The target is benzene 1,2-dioxygenase.

Target sequence: MTIALETQVRVQNFIYAELRYLDDRDWDNWLSLFDEGVEFWVPAWDSEYETTTDPQSEMSLIFYSSRSGLEDRVFRIRTGLSAASTPLPRTCHIVSNIQITEASEGYGVTANWVSYAFRNGETTTFYGSYNYRILEDGSGFRIGAKKIIVMNDLIPTVLDIYNI

Starting minibinder sequence: MKSLKEIAEEENLTEEQVKIIVSAGKKYVKYLKKQVTHDFSREELAEQYLEHAPPGSENFSKESKAELKAYILQ

Predicted structure:
Amino acid sequence: MTIALETQVRVQNFIYAELRYLDDRDWDNWLSLFDEGVEFWVPAWDSEYETTTDPQSEMSLIFYSSRSGLEDRVFRIRTGLSAASTPLPRTCHIVSNIQITEASEGYGVTANWVSYAFRNGETTTFYGSYNYRILEDGSGFRIGAKKIIVMNDLIPTVLDIYNI
Amino acid sequence: MKSLKEIAEEENLTEEQVKIIVSAGKKYVKYLKKQVTHDFSREELAEQYLEHAPPGSENFSKESKAELKAYILQ
Repeated sequence: MTIALETQVRVQNFIYAELRYLDDRDWDNWLSLFDEGVEFWVPAWDSEYETTTDPQSEMSLIFYSSRSGLEDRVFRIRTGLSAASTPLPRTCHIVSNIQITEASEGYGVTANWVSYAFRNGETTTFYGSYNYRILEDGSGFRIGAKKIIVMNDLIPTVLDIYNI
Repeated sequence: MKSLKEIAEEENLTEEQVKIIVSAGKKYVKYLKKQVTHDFSREELAEQYLEHAPPGSENFSKESKAELKAYILQ
């Protein structure tokens, strides 16, 4: 079951745009990619091989049930209300191994990612996998869900939107 | 200090949901205190949890976050 090449390119470019907006600190364009009802989720590891699976009853590192959580993070970054984000690191996101499947309202996407963040003379690397639900309508793509697995075992407390 | 039941009522949650938030917050603080790369206090970790992790936390009042932080740190 092969997704048409044109669709693969369109979806890949959408994913690349999301990460470029993050690295460029283009918060308005970054936020515009998310559906109002987006689920944004970074589960925690519960054992060597399993993450937590229910954000309602189990620990998450980050969980937002709507875009308003992402908007609040961006607001705090812009206004300096997040001491953990001051100074804001220079970041570089790389994504690869993109696999696209059809879904009822768009596409499911899995990928691997790595980010590099430079702050206060130090580089921190985060890496793992993404799981997206991409919604499509006549106006284009939106992110309906983004689940981010962080493979690092040692995770600093400053895990925020620009690192993942 | 408000009871968990009072916090639940103010935030349109069940008391059980609030107990889960506090329990998960305690696990979060314990989990991240094991990290060796940064020296964060338990209070700072509880604050970061309440900013990022509980379902619906983006809608919690500042007062409710302060009360929940106190329970998490107990």

All structures and binding effects described here are computed predictions, not experimental findings.

The first step pairs Y28R with E51H, and predicted binding is reduced. In the starting binder, Y28 of helix 2 rests on the target's M59 and L61, while E51 of helix 3 has a backbone hydrogen bond to target Y64 and a salt bridge with target R76. The variant cannot be placed reliably on the target, and the two effects cannot be separated. Neither substitution is kept.

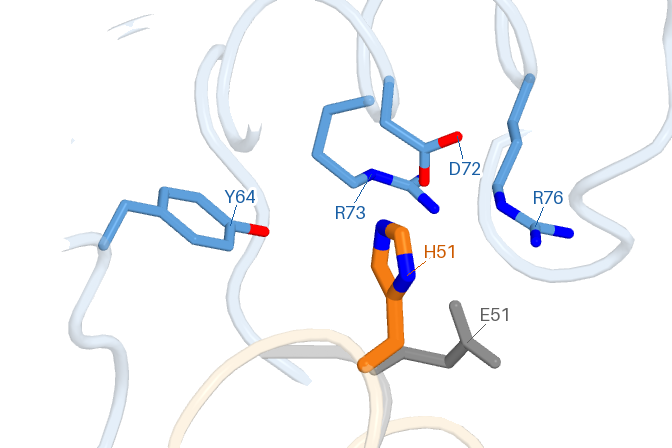
E51H near target Y64, D72, R73 and R76, with the old side chain gray, the new one orange and target residues blue. In every panel, a dashed line is a polar contact in that particular model; the text goes by what most predictions agree on, which may be fewer bonds.

With the starting design as the baseline, A24N raises predicted affinity. Alanine at this helix 2 position touches only target M59. Asparagine retains that contact, reaches target E58 and hydrogen-bonds to the backbone of target S57, suggesting that a short amide suits this loop. Elsewhere, the binder's own E58 gains a hydrogen bond to the backbone of target S65. A24N is carried forward.

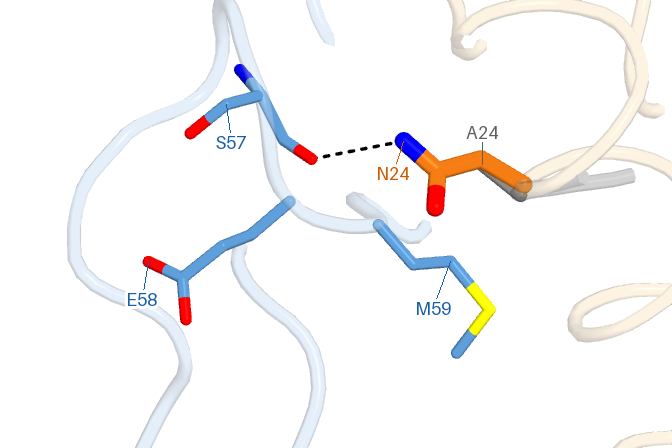
A24N beside target S57, E58 and M59.

Next comes Y28R alone, and modelled affinity worsens sharply. No dependable bound structure emerges once the ring lying on target M59 and L61 is replaced. A flexible, charged side chain is probably a poor partner for these nonpolar residues, and tyrosine stays.

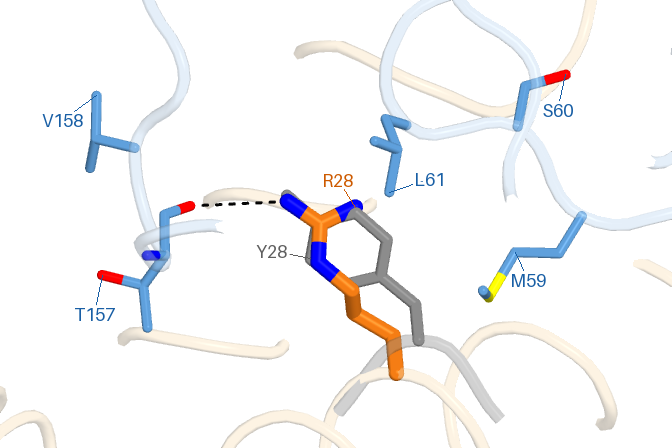
Y28R with target M59, S60 and L61.

Predicted binding after A53L is greatly reduced. The binder's A53, in the loop after helix 3, only grazes target residues S60 to F63, yet the leucine variant has no trustworthy placement. There may be room for little more than a methyl group here. Alanine is retained.

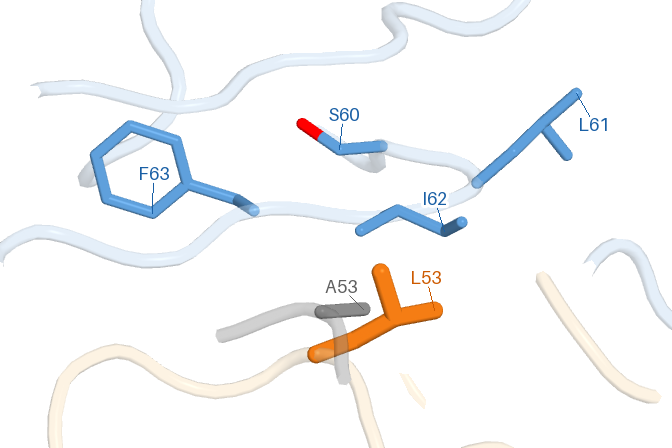
A53L alongside target S60, L61, I62 and F63.

Against the best design so far, H52G raises computed affinity and is adopted. Histidine in this binder loop lies against target I62 and R73 and hydrogen-bonds to target Y64. Glycine gives up all of that, keeping only the backbone-to-backbone hydrogen bond with target F63. The contacts do not explain the gain.

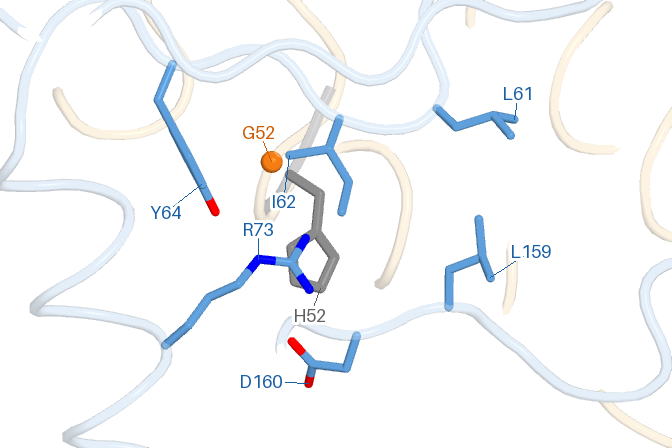
H52G among target L61, I62, Y64 and R73.

The reversal N24A follows, and expected affinity worsens. Alanine still meets target M59 but loses the contact with target E58 and the hydrogen bond to the backbone of target S57. This supports the earlier reading of the amide's role, and N24 remains.

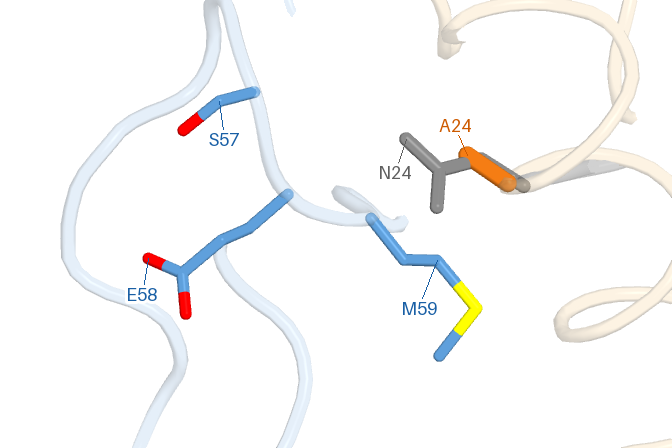
N24A beside target S57, E58 and M59.

Predicted binding after Q35W is essentially unchanged. Both side chains at this helix 2 position touch target L154, but tryptophan lacks glutamine's hydrogen bond to the backbone of target I155. Its larger nonpolar surface may make up the difference. The substitution is not taken up.

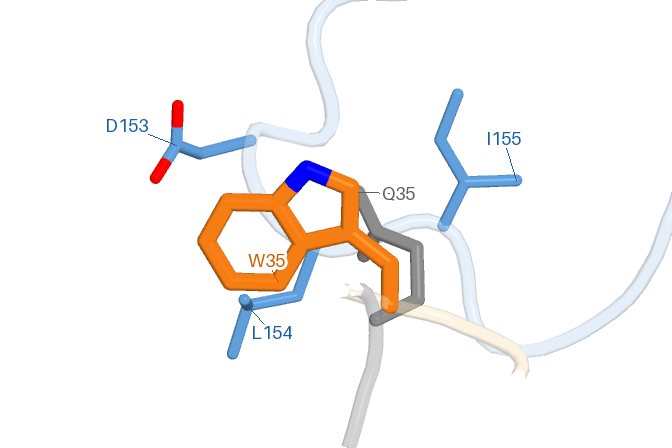
Q35W near target D153, L154 and I155.

Relative to the best design so far, Y31K leaves modelled affinity near baseline. On helix 2, tyrosine's packing against target M59 gives way to a hydrogen bond from lysine to the backbone of target W45. Binder Q35 loses touch with target L154, and binder E58 trades its bond to the target's S65 backbone for contact with G69. Gains and losses appear to cancel, and Y31 stays.

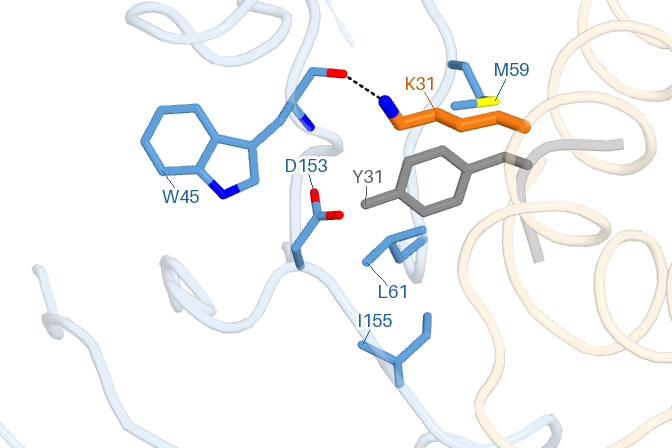
Y31K with target W45, M59 and L61.

The next step is P54W, and predicted affinity falls steeply. This loop proline only brushes target F63, whereas tryptophan lies against target Q56 and S57. Binder F40 picks up target A84, but binder Q48 leaves target V158 and binder E58 loses its bond to the target's S65 backbone. Proline's rigid ring may hold the loop in a shape that other contacts depend on, and it is retained.

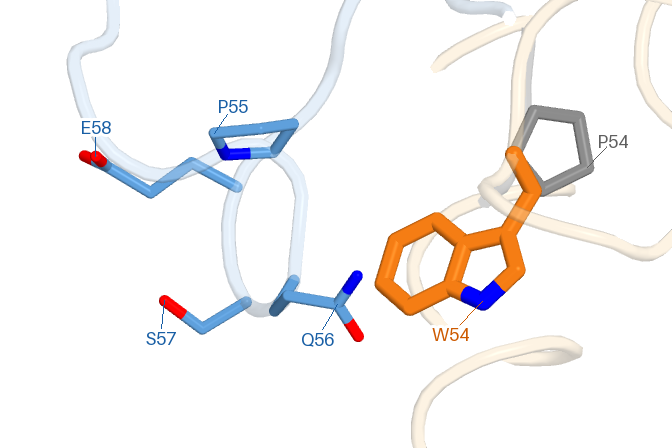
P54W beside target P55, Q56, S57 and E58.

Computed binding after F40W together with A53L is much reduced. The binder's loop residue F40 ordinarily rests on target V158, but the variant yields no reliable complex to inspect. Since A53L was severely unfavorable alone, this says little about tryptophan at position 40. Both substitutions are dropped.

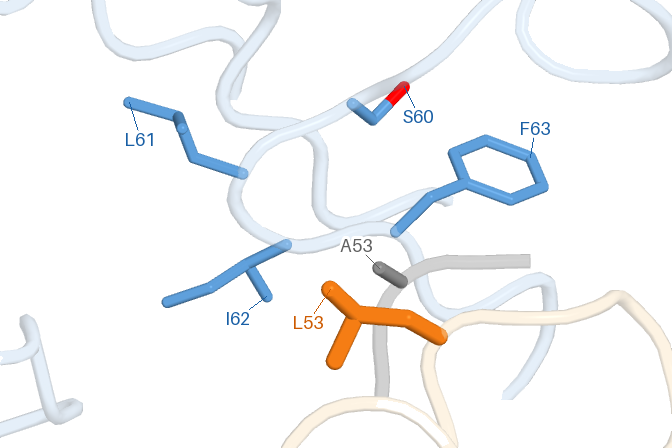
A53L, one of the paired substitutions, with target S60, L61, I62 and F63.

Compared with the best design so far, G52Q keeps predicted affinity about level. Glutamine preserves the main-chain bond with target F63, contacts target I62 and Y64, and hydrogen-bonds to the backbones of target L61 and L159. These additions bring no net benefit, perhaps because a polar side chain must shed water and mobility to make them. Glycine stays, although the position evidently need not be small.

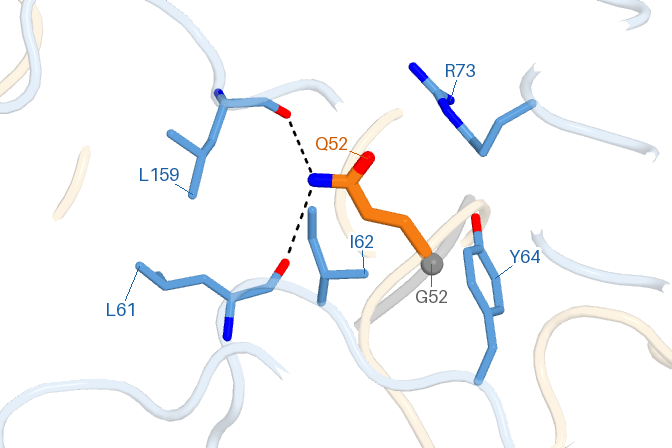
G52Q among target L61, I62, Y64 and L159.

E58K is then made in the binder, and expected affinity worsens greatly. The loop glutamate lies against target Y64 and hydrogen-bonds to the backbone of target S65, while lysine finds no lasting partner. Binder E51 also loses its backbone bond to target Y64, and binder P55 parts from target F63. Lysine's side chain cannot accept hydrogen bonds, which may leave the loop unanchored. It is set aside.

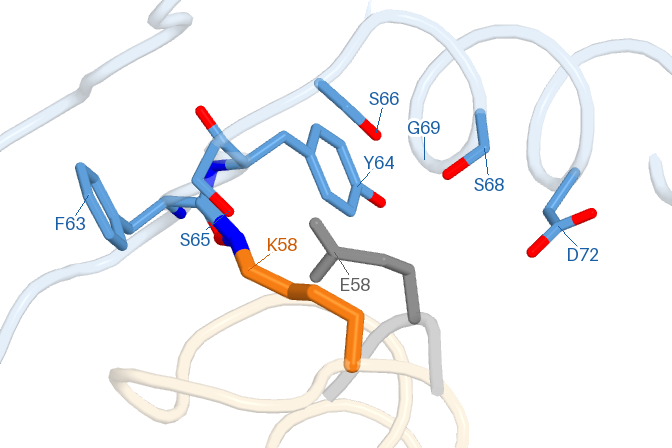
Binder E58K near target F63, Y64, S65 and S66.

Predicted binding after E58F at the same position is also far lower. Phenylalanine settles against target S68, G69 and D72, but the bond to target S65 is gone, as is the one from binder E51 to target Y64. Both replacements thus point to a need for glutamate's hydrogen bonding that nonpolar contact does not meet. E58 is kept.

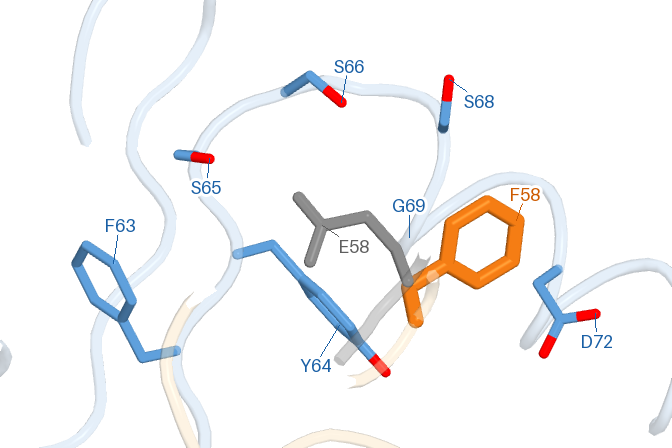
Binder E58F near target Y64, S65, S68, G69 and D72.

With the best design so far as the baseline, A53F plus P55I lowers modelled affinity by a wide margin. Beforehand, the binder's loop residue P55 sits against the target's P55, Q56 and F63; afterwards, the bound arrangement is uncertain. Crowding at position 53 would agree with the leucine result, but losing the proline could also contribute. Neither substitution goes forward.

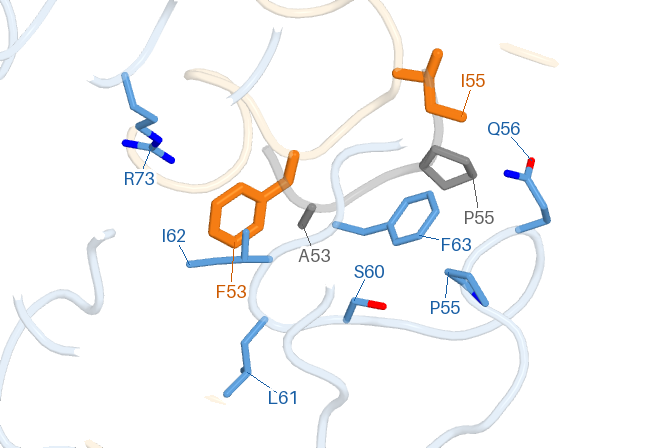
Binder A53F and P55I with target P55, Q56, I62 and F63.

Y28L comes next, and predicted affinity drops heavily. Leucine keeps the helix 2 contact with target M59 but misses target L61. Binder N24 also loses target E58, while binder E58 gains target G69. Taken with the arginine result, this suggests that nonpolar character is not enough and that the site favors the broad face of a ring. Y28 stays.

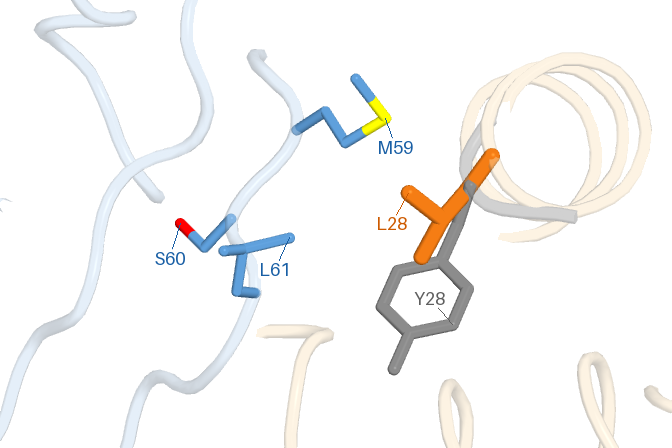
Y28L with target M59, S60 and L61.

Computed binding after H38E and E44F together is greatly improved. The binder's loop residue H38 scarcely reaches target I155 and P156, whereas E38 forms a backbone-to-backbone hydrogen bond with P156. On helix 3, E44 has no persistent partner, but F44 lays its ring on target V158, a natural nonpolar pairing. Binder Y31 gains contact with target A44 and a bond to the target's W45 backbone, and binder Q35 exchanges contact with target L154 for a main-chain bond with target I155. Closer backbone pairing and added packing may both help, but neither substitution can be credited alone. Both are carried forward.

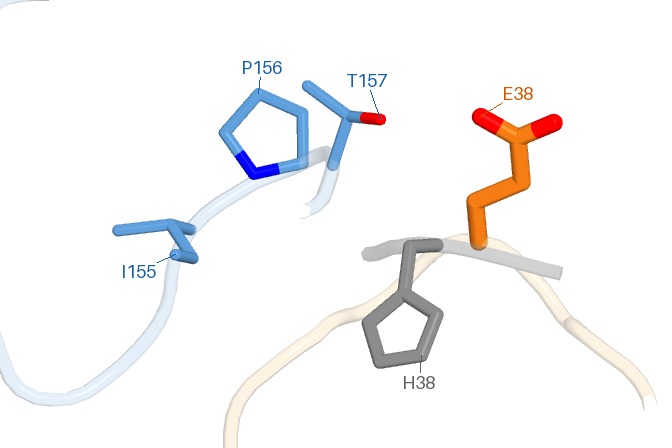
H38E alongside target I155, P156 and T157.

Against this new baseline, I20L holds predicted affinity about steady. Either isomer on helix 2 touches target S57, so the contact seems indifferent to where the side chain branches. Isoleucine remains.

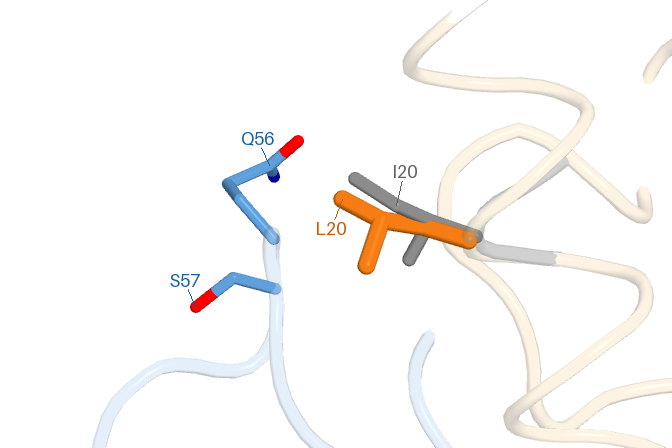
I20L beside target Q56 and S57.

The following step is Q35M, and modelled affinity improves. Methionine keeps both the packing and the main-chain hydrogen bond with target I155, and also reaches target L61. Its flexible, nonpolar chain plausibly suits these two aliphatic residues better than an amide does. Q35M is adopted.

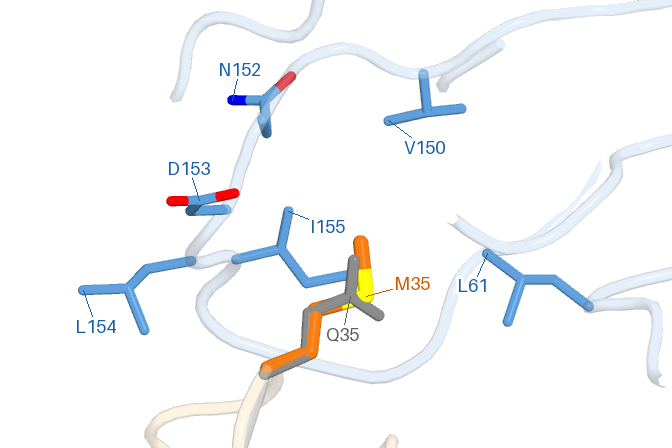
Q35M among target L61, D153, L154 and I155.

Predicted binding after M35L is sharply reduced. Leucine meets target D153 instead of L61 and I155, and the main-chain bond disappears. Binder Y31 loses target A44 and W45, and binder V36 loses target V158. Because tryptophan was tolerated here in an earlier design, leucine's short, branched shape is a likelier cause than bulk. M35 is retained.

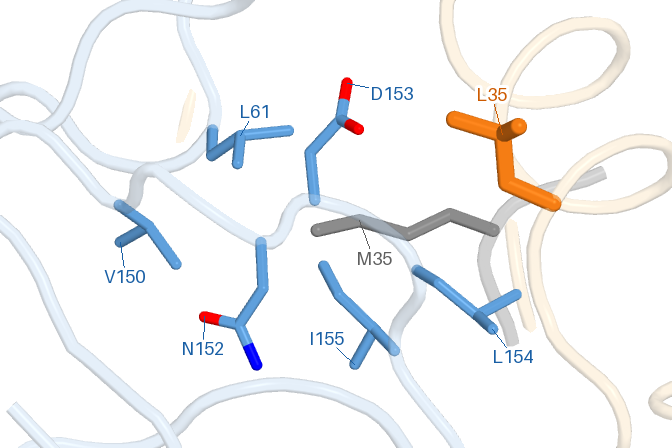
M35L among target L61, D153, L154 and I155.

The best design overall carries A24N, Q35M, H38E, E44F and H52G, and is predicted to bind far better than the start.

Final sequence: MKSLKEIAEEENLTEEQVKIIVSNGKKYVKYLKKMVTEDFSREFLAEQYLEGAPPGSENFSKESKAELKAYILQ

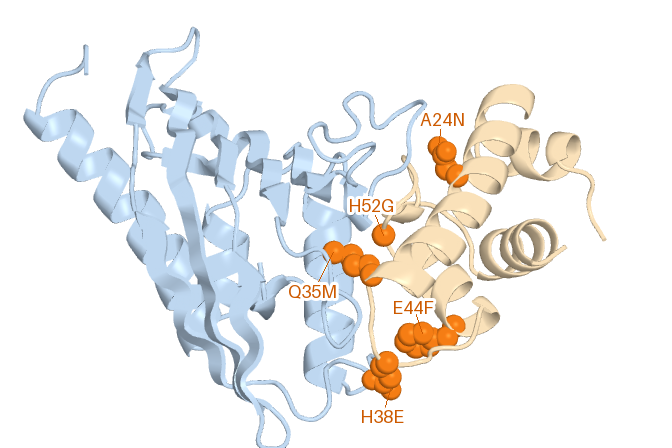
The whole final complex, with the target pale blue, the binder pale orange and side chains that differ from the start as orange spheres.

The predictions favor a binder that covers the target's nonpolar M59, L61, I155 and V158 while hydrogen-bonding to the backbone nearby. On helix 2, that means an amide at 24 for the target's S57 backbone, an aromatic ring at 28 across target M59 and L61, and a long, unbranched nonpolar side chain at 35. Binder residues 35, 37 and 38 pair their backbones with target I155 and P156, while V36, F40, F44 and Q48 gather around target V158. Glutamate at 38 and phenylalanine at 44 are supported only as a pair.

Along the target's L61 to Y64 strand and beside it, the favored binder keeps its E51 salt bridge with target R76, glycine or glutamine at 52 with a backbone bond to target F63, a small residue at 53, and its prolines at 54 and 55, although 51 and 55 are never varied alone. Glutamate at 58 ties this loop to target S65 and S66. Binder positions 20 and 31 tolerate the substitutions tried. The predictions disfavor arginine or leucine at 28, leucine at 35, bulk at 53, tryptophan at 54, and lysine or phenylalanine at 58, even where the replacement makes new contacts of its own.